# Tuning a minibinder against a carboxypeptidase regulatory-like domain

The starting design is an 81-residue minibinder that rests its third and fourth strands and second helix against a carboxypeptidase regulatory-like domain-containing protein from candidate-phyla bacteria.

Target: MTAKWARALAFCIAGLALASTATAEHEVFYRYVVLGYVKDVKGTPLRGVTVEVIREKTGFSYLAETDGEGFYVIVSRLGDESAGERLRVKAESQSTTIVARFDPQNHALERGTRLDFLGKKAVERPTWFASTLKRFLAR

Starting design: MEDFKDIIQRLFRERGIDARVQRIRVEEEDGEITIRYKAHLTRRSTGRSRTFLILVRFDEDDPDSLEEQLRDQAEDIVDFL

The two are predicted to dock like this:
């Protein structure tokens, strides 16, 4: 593996692997992670909020509850065939749709996105997923 | 049949996690039963705790799928505790 590949792999896996052994300890190609913060219009974290991810194709749902920082982690089951699948994400009275974007040929990196609910807005931050997950797993 | 709460507790216990589980909602629509649990999970080795919600779909035509659904969720949640 070249130095570029090692750093890129370590960066993506570093959200998972700096606190643990690399991808050899678990398989990640059967799931898609949605994580983020729920805050009110003033930026105050909302604890105890149920967040739901719904696969539009099947209607299957996955749930989480926000912690004291307003943070949630939902692990949904999506395999390689689900790349590009639409997911509806609900928090309180809000609902938004995201697309499960990932490289179905990559079976080593955790798949997911960050989705924040900030007041009445849902903001997807996919480039912050790996660093946010790394921070969560280090807690 | 073993109580679904007991199944959840057993599956986590097998993985070194103590689970306190509450059933918080039961819904039925078109013969499909959906049950929502709140699970307070503590990894025995570290004492680290987190709360997760677990959703089970009970299909009367495929009851064996219930434990498999719970097992899959337990295997995933372990990585995030």
């Amino acid at each position: 593996m070249t130095a570029k590949w090692a750093r890129a792999l370590a960066f993506c896996i570093a959200g998972l692997a700096l606190a643990s052994t690399a991808t050899a300890e678990h398989e990640v190609f059967y799931r898609y992670v949605v994580l983020g913060y729920v805050k009110d219009v003033k930026g105050t974290p909302l604890r105890g909020v149920t967040v739901e991810v719904i696969r539009e194709k099947t209607g299957f749902s996955y749930l989480a509850e926000t912690d004291g920082e307003g943070f949630y982690v939902i692990v949904s089951r999506l395999g390689d065939e689900s790349a590009g699948e639409r997911l509806r994400v609900k928090a309180e009275s809000q609902s938004t749709t995201i697309v499960a974007r990932f490289d179905p040929q990559n079976h080593a990196l955790e798949r997911g996105t960050r989705l924040d609910f900030l007041g009445k807005k849902a903001v997807e931050r996919p480039t912050w997923f790996a660093s946010t997950l790394k921070r969560f797993l280090a807690r | 049949m073993e109580d679904f709460k007991d199944i959840i507790q057993r599956l986590f216990r097998e993985r070194g996690i103590d689970a306190r589980v509450q059933r918080i909602r039961v819904e039925e629509e078109d013969g499909e039963i959906t049950i929502r649990y709140k699970a307070h999970l503590t990894r025995r080795s570290t004492g680290r705790s987190r709360t997760f919600l677990i959703l089970v779909r009970f299909d009367e035509d495929d009851p064996d799928s219930l434990e498999e659904q719970l097992r899959d969720q337990a295997e995933d949640i372990v990585d995030f505790l």

The binder's strands cover the target's F60–E65 stretch and reach its C-terminal tail. On the helix, binder D72, D76 and D79 pair with target arginines R31 and R77, while binder F80 sits in a largely hydrophobic patch.

All structures and effects here are model predictions, untested by experiment. Each trial mutates the binder and is compared with the working design, the best so far.

## Trial 1: L53A + D76N

What happens when a strand leucine shrinks and a helix aspartate loses its charge?

Result: Predicted binding is weaker, and the variant cannot be placed reliably. Binder L53 lay against target L63, A64 and E65, while binder D76 formed salt bridges with target R31 and R77. Alanine covers less surface and asparagine cannot form salt bridges, so either could be responsible.

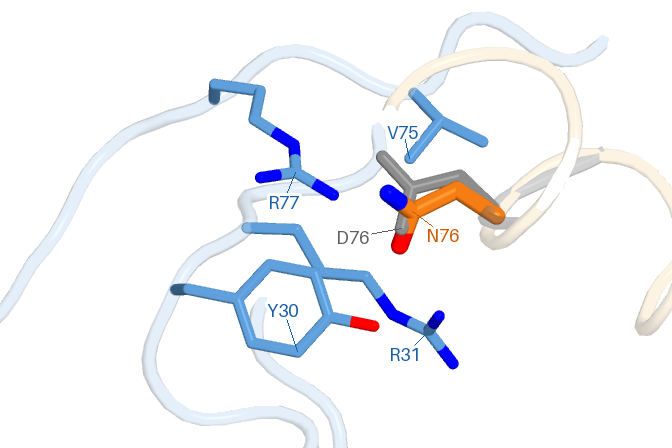
D76N on the earlier pose near target Y30, R31 and R77, with the old side chain gray, the new orange and target residues blue. Here and below, any dashes link polar atoms that lie close in one sampled model; the text follows the consensus of the predictions, so the two can differ.

## Trial 2: R50W + F80A

How does the design fare with tryptophan on strand 4 and alanine on helix 2?

Result: Predicted affinity decreases sharply, with no dependable binding arrangement. Binder R50 hydrogen-bonded to the backbone of target F136, and binder F80 nestled among target V33, V73, V75, L133 and F136. Alanine probably leaves that patch uncovered, though the rigid tryptophan may also fit poorly.

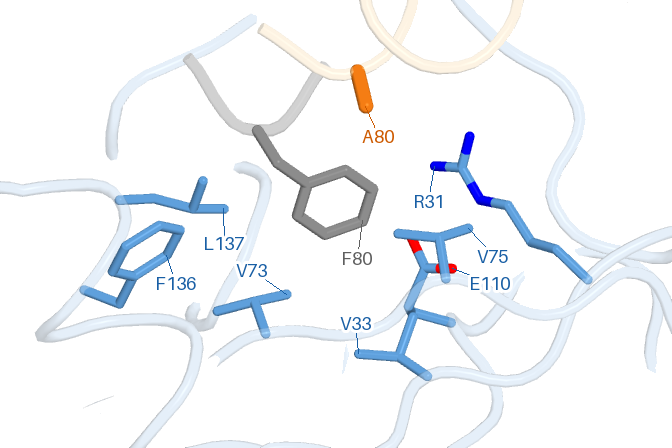
F80A on the earlier pose, near target V33, V73, V75 and F136.

## Trial 3: L53R + F80L

What if a strand leucine becomes charged and the helix phenylalanine becomes leucine?

Result: The predicted effect is strongly negative, and the complex is again uncertain. Leucine keeps binder position 80 hydrophobic but lacks the broad ring, while arginine puts a charge where binder L53 met nonpolar target L63 and A64. Their effects cannot be separated.

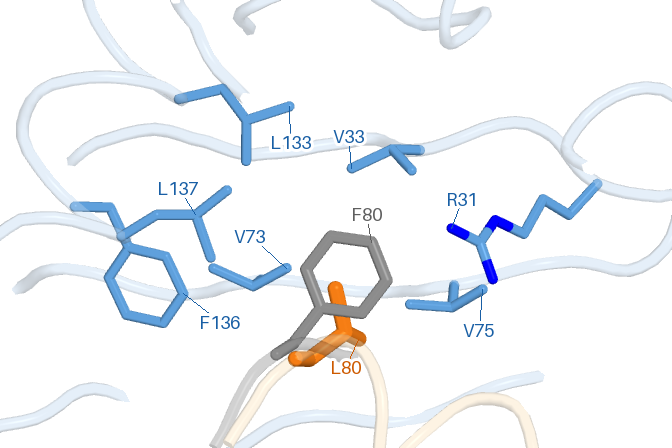
F80L on the earlier pose, near target V33, V75 and L133.

## Trial 4: R48E + F80N

What follows from reversing a strand charge and making position 80 polar?

Result: This is expected to be a much weaker binder, without a reliable placement. Binder R48 donated hydrogen bonds to the backbone of target L137 and R139, which glutamate's side chain cannot do. Asparagine is also a poor chemical match for the hydrophobic patch.

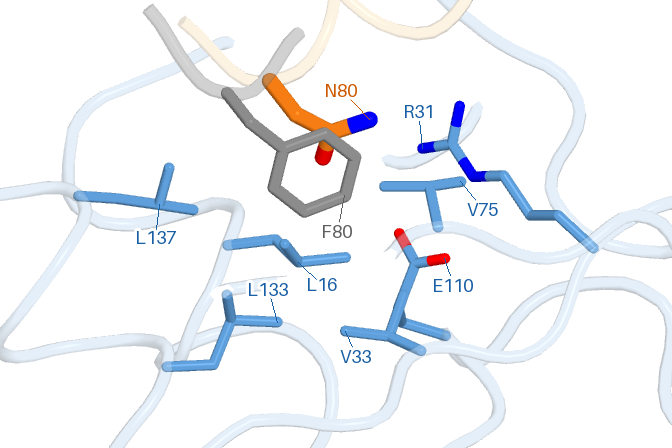
F80N on the earlier pose, near target V33, V75 and L133.

## Trial 5: R50K + D79E

Do two charge-preserving swaps make a difference?

Result: Predicted affinity is essentially unchanged. Binder K50 still touches target F136 but loses arginine's backbone hydrogen bond, and binder E79 only grazes target R31, giving up a salt bridge. The binder settles differently, and new contacts from its D76 and F80 may compensate. The working design stays.

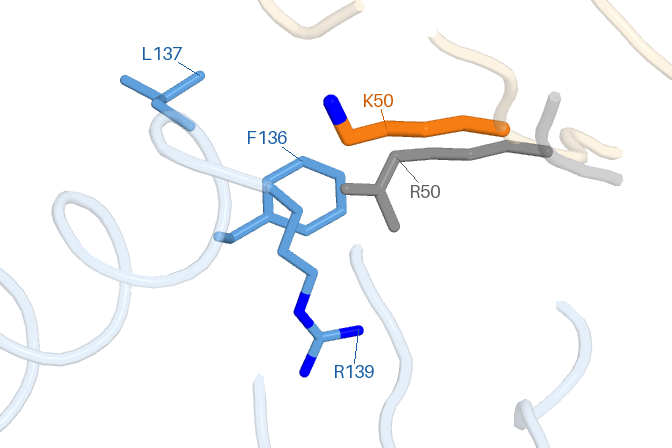
R50K beside target F136, L137 and R139.

## Trial 6: L55K + F80Y

What happens when a strand leucine becomes lysine and the helix ring gains a hydroxyl?

Result: Predicted affinity increases greatly, and this becomes the working design. Binder L55 simply rested against target S61 and L63. Lysine keeps the L63 contact, reaches target F60, and adds a salt bridge to target E52 and a hydrogen bond to S61. Binder Y80 stays in the hydrophobic patch and hydrogen-bonds to target E110.

As the binder repositions, its R57 loses a hydrogen bond and its D72 a salt bridge. The new polar contacts plausibly outweigh these losses, but the credit belongs to the pair.

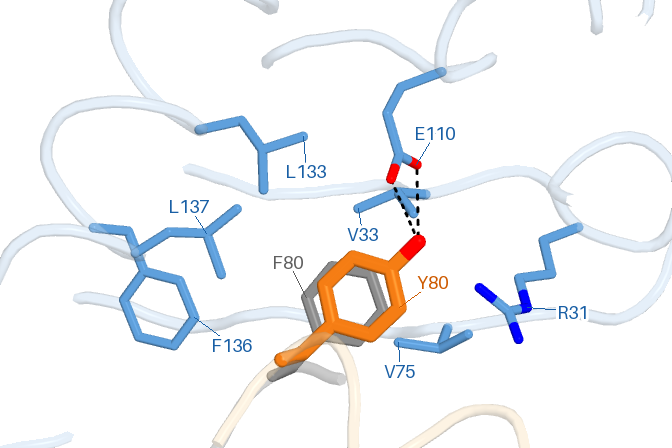
F80Y among target V33, V75, E110 and L133.

## Trial 7: R57S + D72E

What comes of shortening a strand arginine and lengthening a helix acid?

Result: The predicted effect is negative. Binder E72 gains a salt bridge and a backbone hydrogen bond with target R77. However, serine at binder position 57 loses the contact with target F60, and binder K55 parts from target E52 as the complex shifts. Those losses may outweigh the gain.

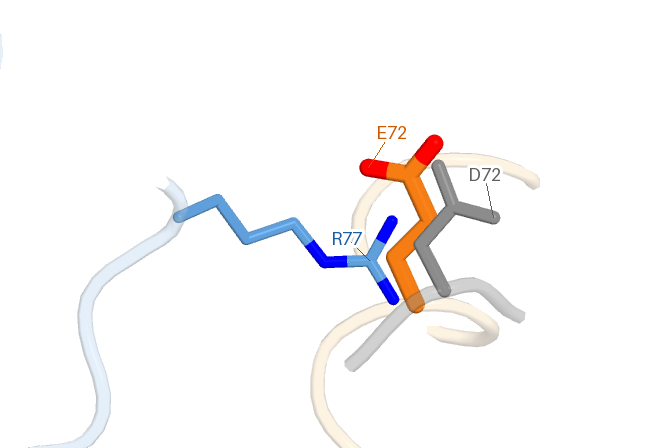
D72E beside target R77.

## Trial 8: R50I + R57F

How do two hydrophobic replacements for strand 4 arginines fare?

Result: Predicted binding is much weaker, and no arrangement is trustworthy. Binder R50 and R57 lay against target F136 and F60, respectively. Nonpolar residues might seem suitable partners, but these remove two positive charges, R50's backbone hydrogen bond and arginine's flexible reach, any of which could matter.

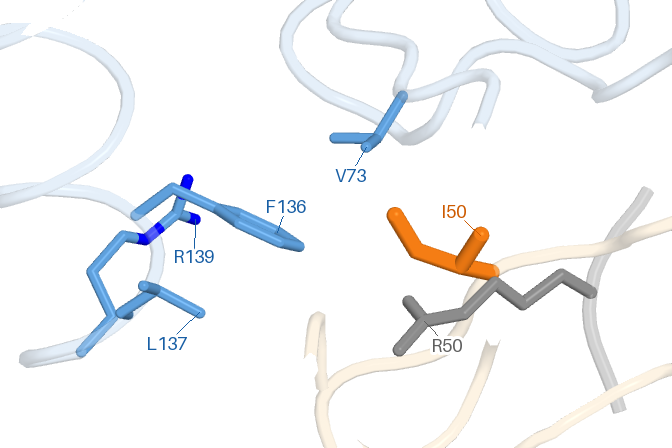
R50I near target V73, F136 and R139.

## Trial 9: I17V + R48K

What do conservative swaps on strands 1 and 4 do?

Result: This is expected to be a stronger binder and becomes the working design. Binder position 17 has no lasting target contact before or after. Binder K48 loses arginine's hydrogen bond to target L137 but keeps the one to the backbone of target R139 and lies against that residue.

The binder also shifts. Its R50 trades the bond to target F136 for a salt bridge with target D67 and a hydrogen bond to the backbone of target F71, and its D72 again pairs with target R77. The benefit may therefore be indirect.

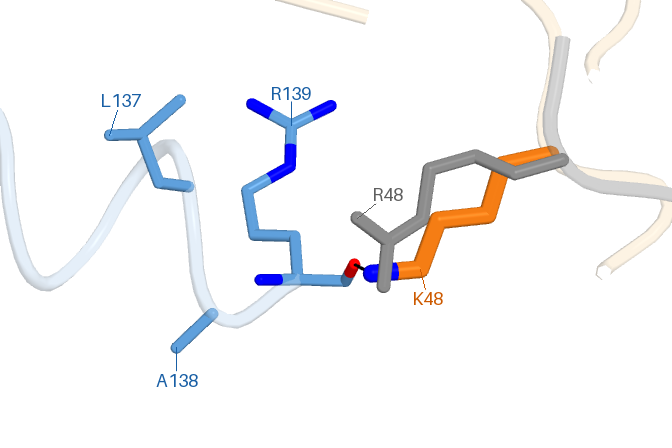
R48K beside target L137, A138 and R139.

## Trial 10: K38L + R57M

What if two basic strand residues become flexible, nonpolar ones?

Result: Predicted affinity decreases steeply, leaving the binder's position unresolved. Leucine cannot reproduce the salt bridge from binder K38 to target E65, and methionine lacks the charged group that binder R57 brought near target F60. Either loss could contribute.

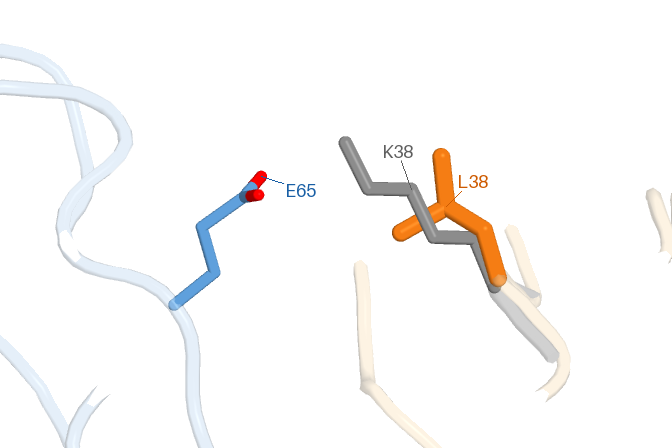
K38L on the earlier pose, beside target E65.

## Trial 11: F12Y + R36I

What happens with tyrosine on helix 1 and isoleucine on strand 3?

Result: The predicted effect is about neutral, so neither mutation is kept. Binder position 12 stays out of the interface, and binder I36 touches target L63 as arginine did, suggesting that this contact needs no charge. Binder R50 returns to its bond with target F136 at no evident net cost.

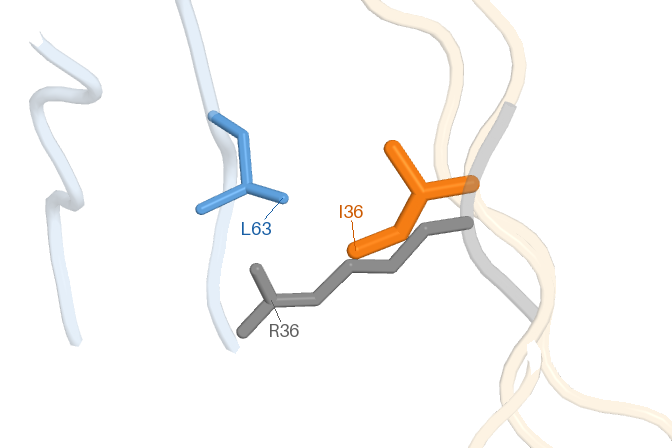
R36I beside target L63.

## Trial 12: K38S + Y80S

How does the interface respond to serine on both strand 3 and helix 2?

Result: The predicted effect is severely negative, and the variant has no convincing placement. Serine can replace neither binder K38's charge opposite target E65 nor binder Y80's ring against target V33, V75 and L133. Its hydroxyl is probably too close to the backbone to reach target E110.

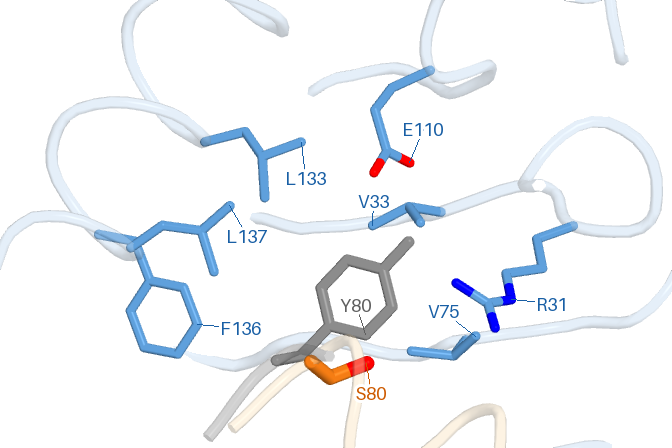
Y80S on the earlier pose, near target V33, V75, E110 and L133.

## Trial 13: E75S + D79P

What happens when two helix acids become serine and proline?

Result: Predicted binding stays about level, and the working design is retained. Binder position 75 exchanges a backbone hydrogen bond with target R31 for contact with target E25. Binder P79 loses aspartate's hydrogen bond to target H26 and salt bridge to R31. The complex rearranges, and new links, including binder E60 to target R7 and binder Y80 to R31, may compensate.

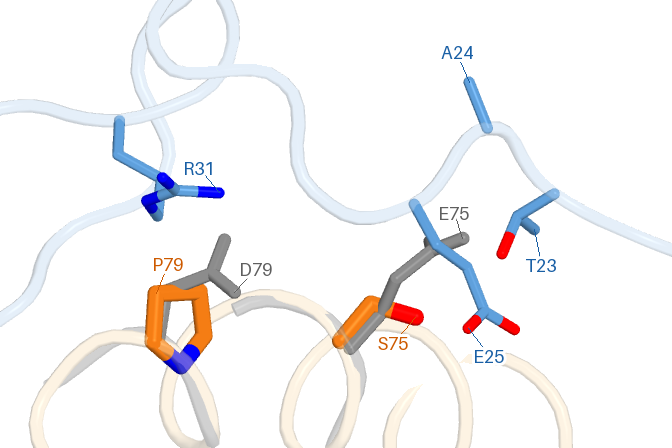
D79P + E75S near target E25 and R31, with the old binder laid onto the new pose.

## Trial 14: K48Q + Y80M

What do a neutral amide on strand 4 and methionine on helix 2 bring?

Result: This is expected to be a far weaker binder. Binder Q48 still touches target R139 but loses the backbone hydrogen bond. Binder M80 reaches target V33, V73, V75 and L133 but not E110. Touching the patch may be insufficient without a ring, though the change at 48 could also explain the drop.

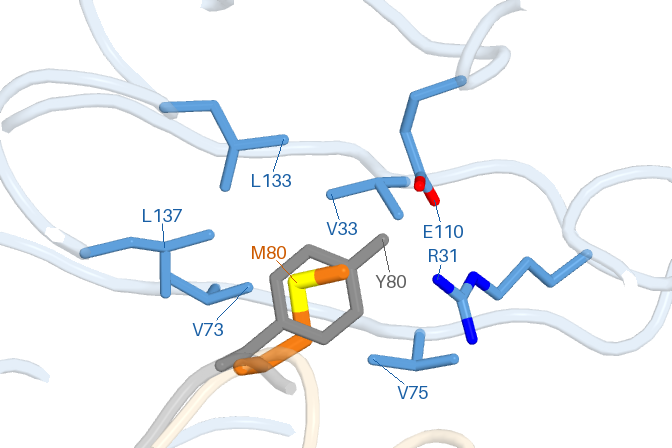
Y80M near target V33, V75 and E110, with the old binder laid onto the new pose.

## Trial 15: R36Y + D79E

What if strand 3 gains a ring while a helix acid grows longer?

Result: Predicted affinity decreases. Binder Y36 keeps the contact with target L63. Binder E79 touches target R31 but loses the salt bridge and the hydrogen bond to target H26. Since similar losses were tolerated in trials 5 and 13, the contacts do not clearly explain this outcome.

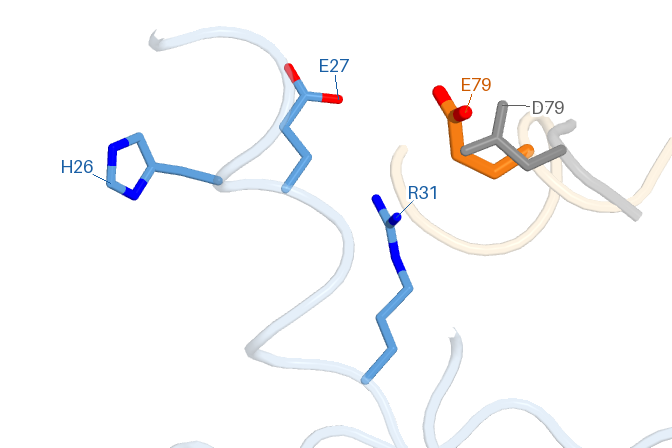
D79E near target H26, E27 and R31.

## Trial 16: D72V + D79S

How does the design fare when two helix aspartates become valine and serine?

Result: Predicted binding is far weaker. Binder V72 touches target R77 without a salt bridge, and binder S79 only brushes target R31. Because proline was tolerated at 79, suspicion falls on position 72 or on removing both charges from this arginine-facing surface.

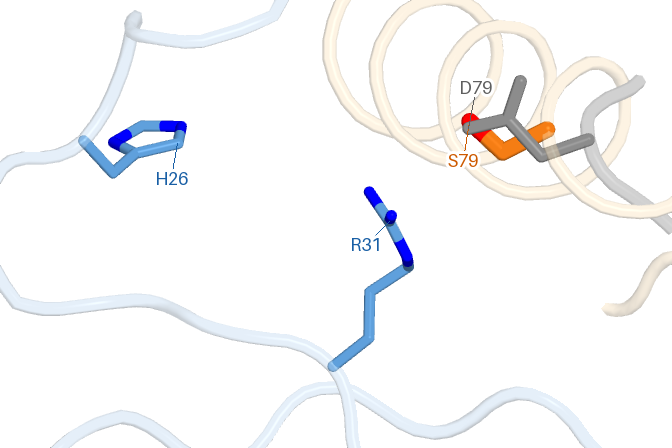
D79S near target H26 and R31.

## Trial 17: I7L + Y80F

What follows from swapping isoleucine for leucine on helix 1 and removing the tyrosine hydroxyl?

Result: Predicted affinity hardly changes, and neither mutation is kept. Binder position 7 makes no persistent target contact. Binder F80 loses the hydrogen bond to target E110 but still covers target V33, V75 and L133. The ring therefore seems more important than the hydroxyl, hinting that L55K supplied much of the gain in trial 6.

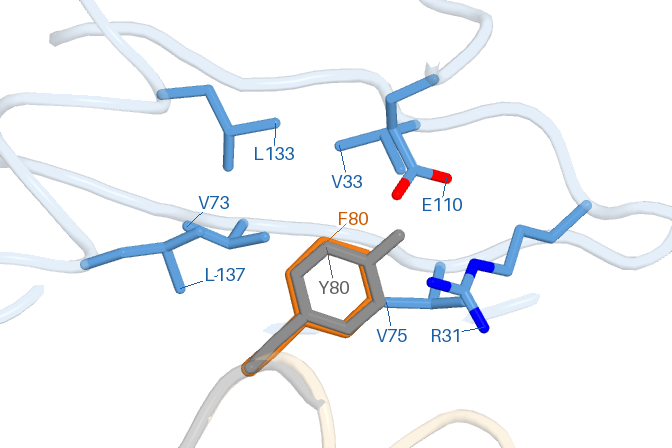
Y80F near target V33, V75 and E110, with the old binder laid onto the new pose.

## The final design and what the target wants

The best design comes from trial 9 and carries I17V + R48K + L55K + F80Y. It is expected to be a much stronger binder than the start, with a confidently modelled interface.

Final design: MEDFKDIIQRLFRERGVDARVQRIRVEEEDGEITIRYKAHLTRRSTGKSRTFLIKVRFDEDDPDSLEEQLRDQAEDIVDYL

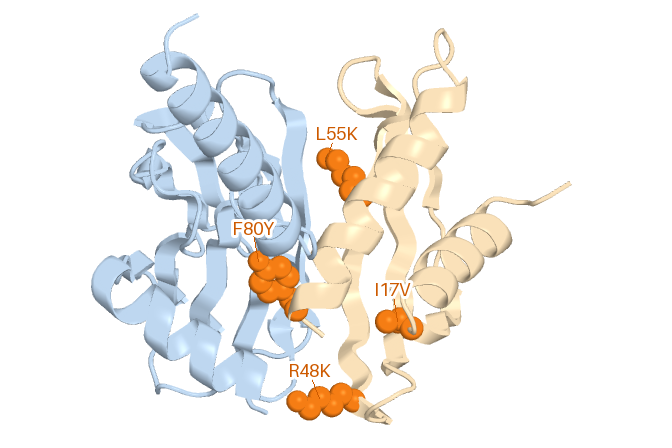
The final complex, with the target pale blue, the binder pale orange and side chains that differ from the start as orange spheres.

Mutations always came in pairs, so individual preferences are inferences. The predictions favor tyrosine or phenylalanine at binder position 80, against target V33, V75 and L133. Every variant without a ring there has much weaker predicted binding.

On the binder's strands, they favor long, basic side chains: K55 for target E52 and S61, K38 for target E65, K48 for the backbone of target R139, R50 near target D67 and F136, and R57 against target F60. Binder L53 supplies hydrophobic contact with target L63 and A64.

On the binder's second helix, they favor acidic D72 and D76 opposite target R77 and R31. Binder positions 36, 75 and 79 tolerate some substitutions. The changes to avoid are removing the ring at 80, replacing the basic residues at 38, 48, 50 or 57 with uncharged or acidic ones, and stripping charge from the helix where it faces the target's arginines.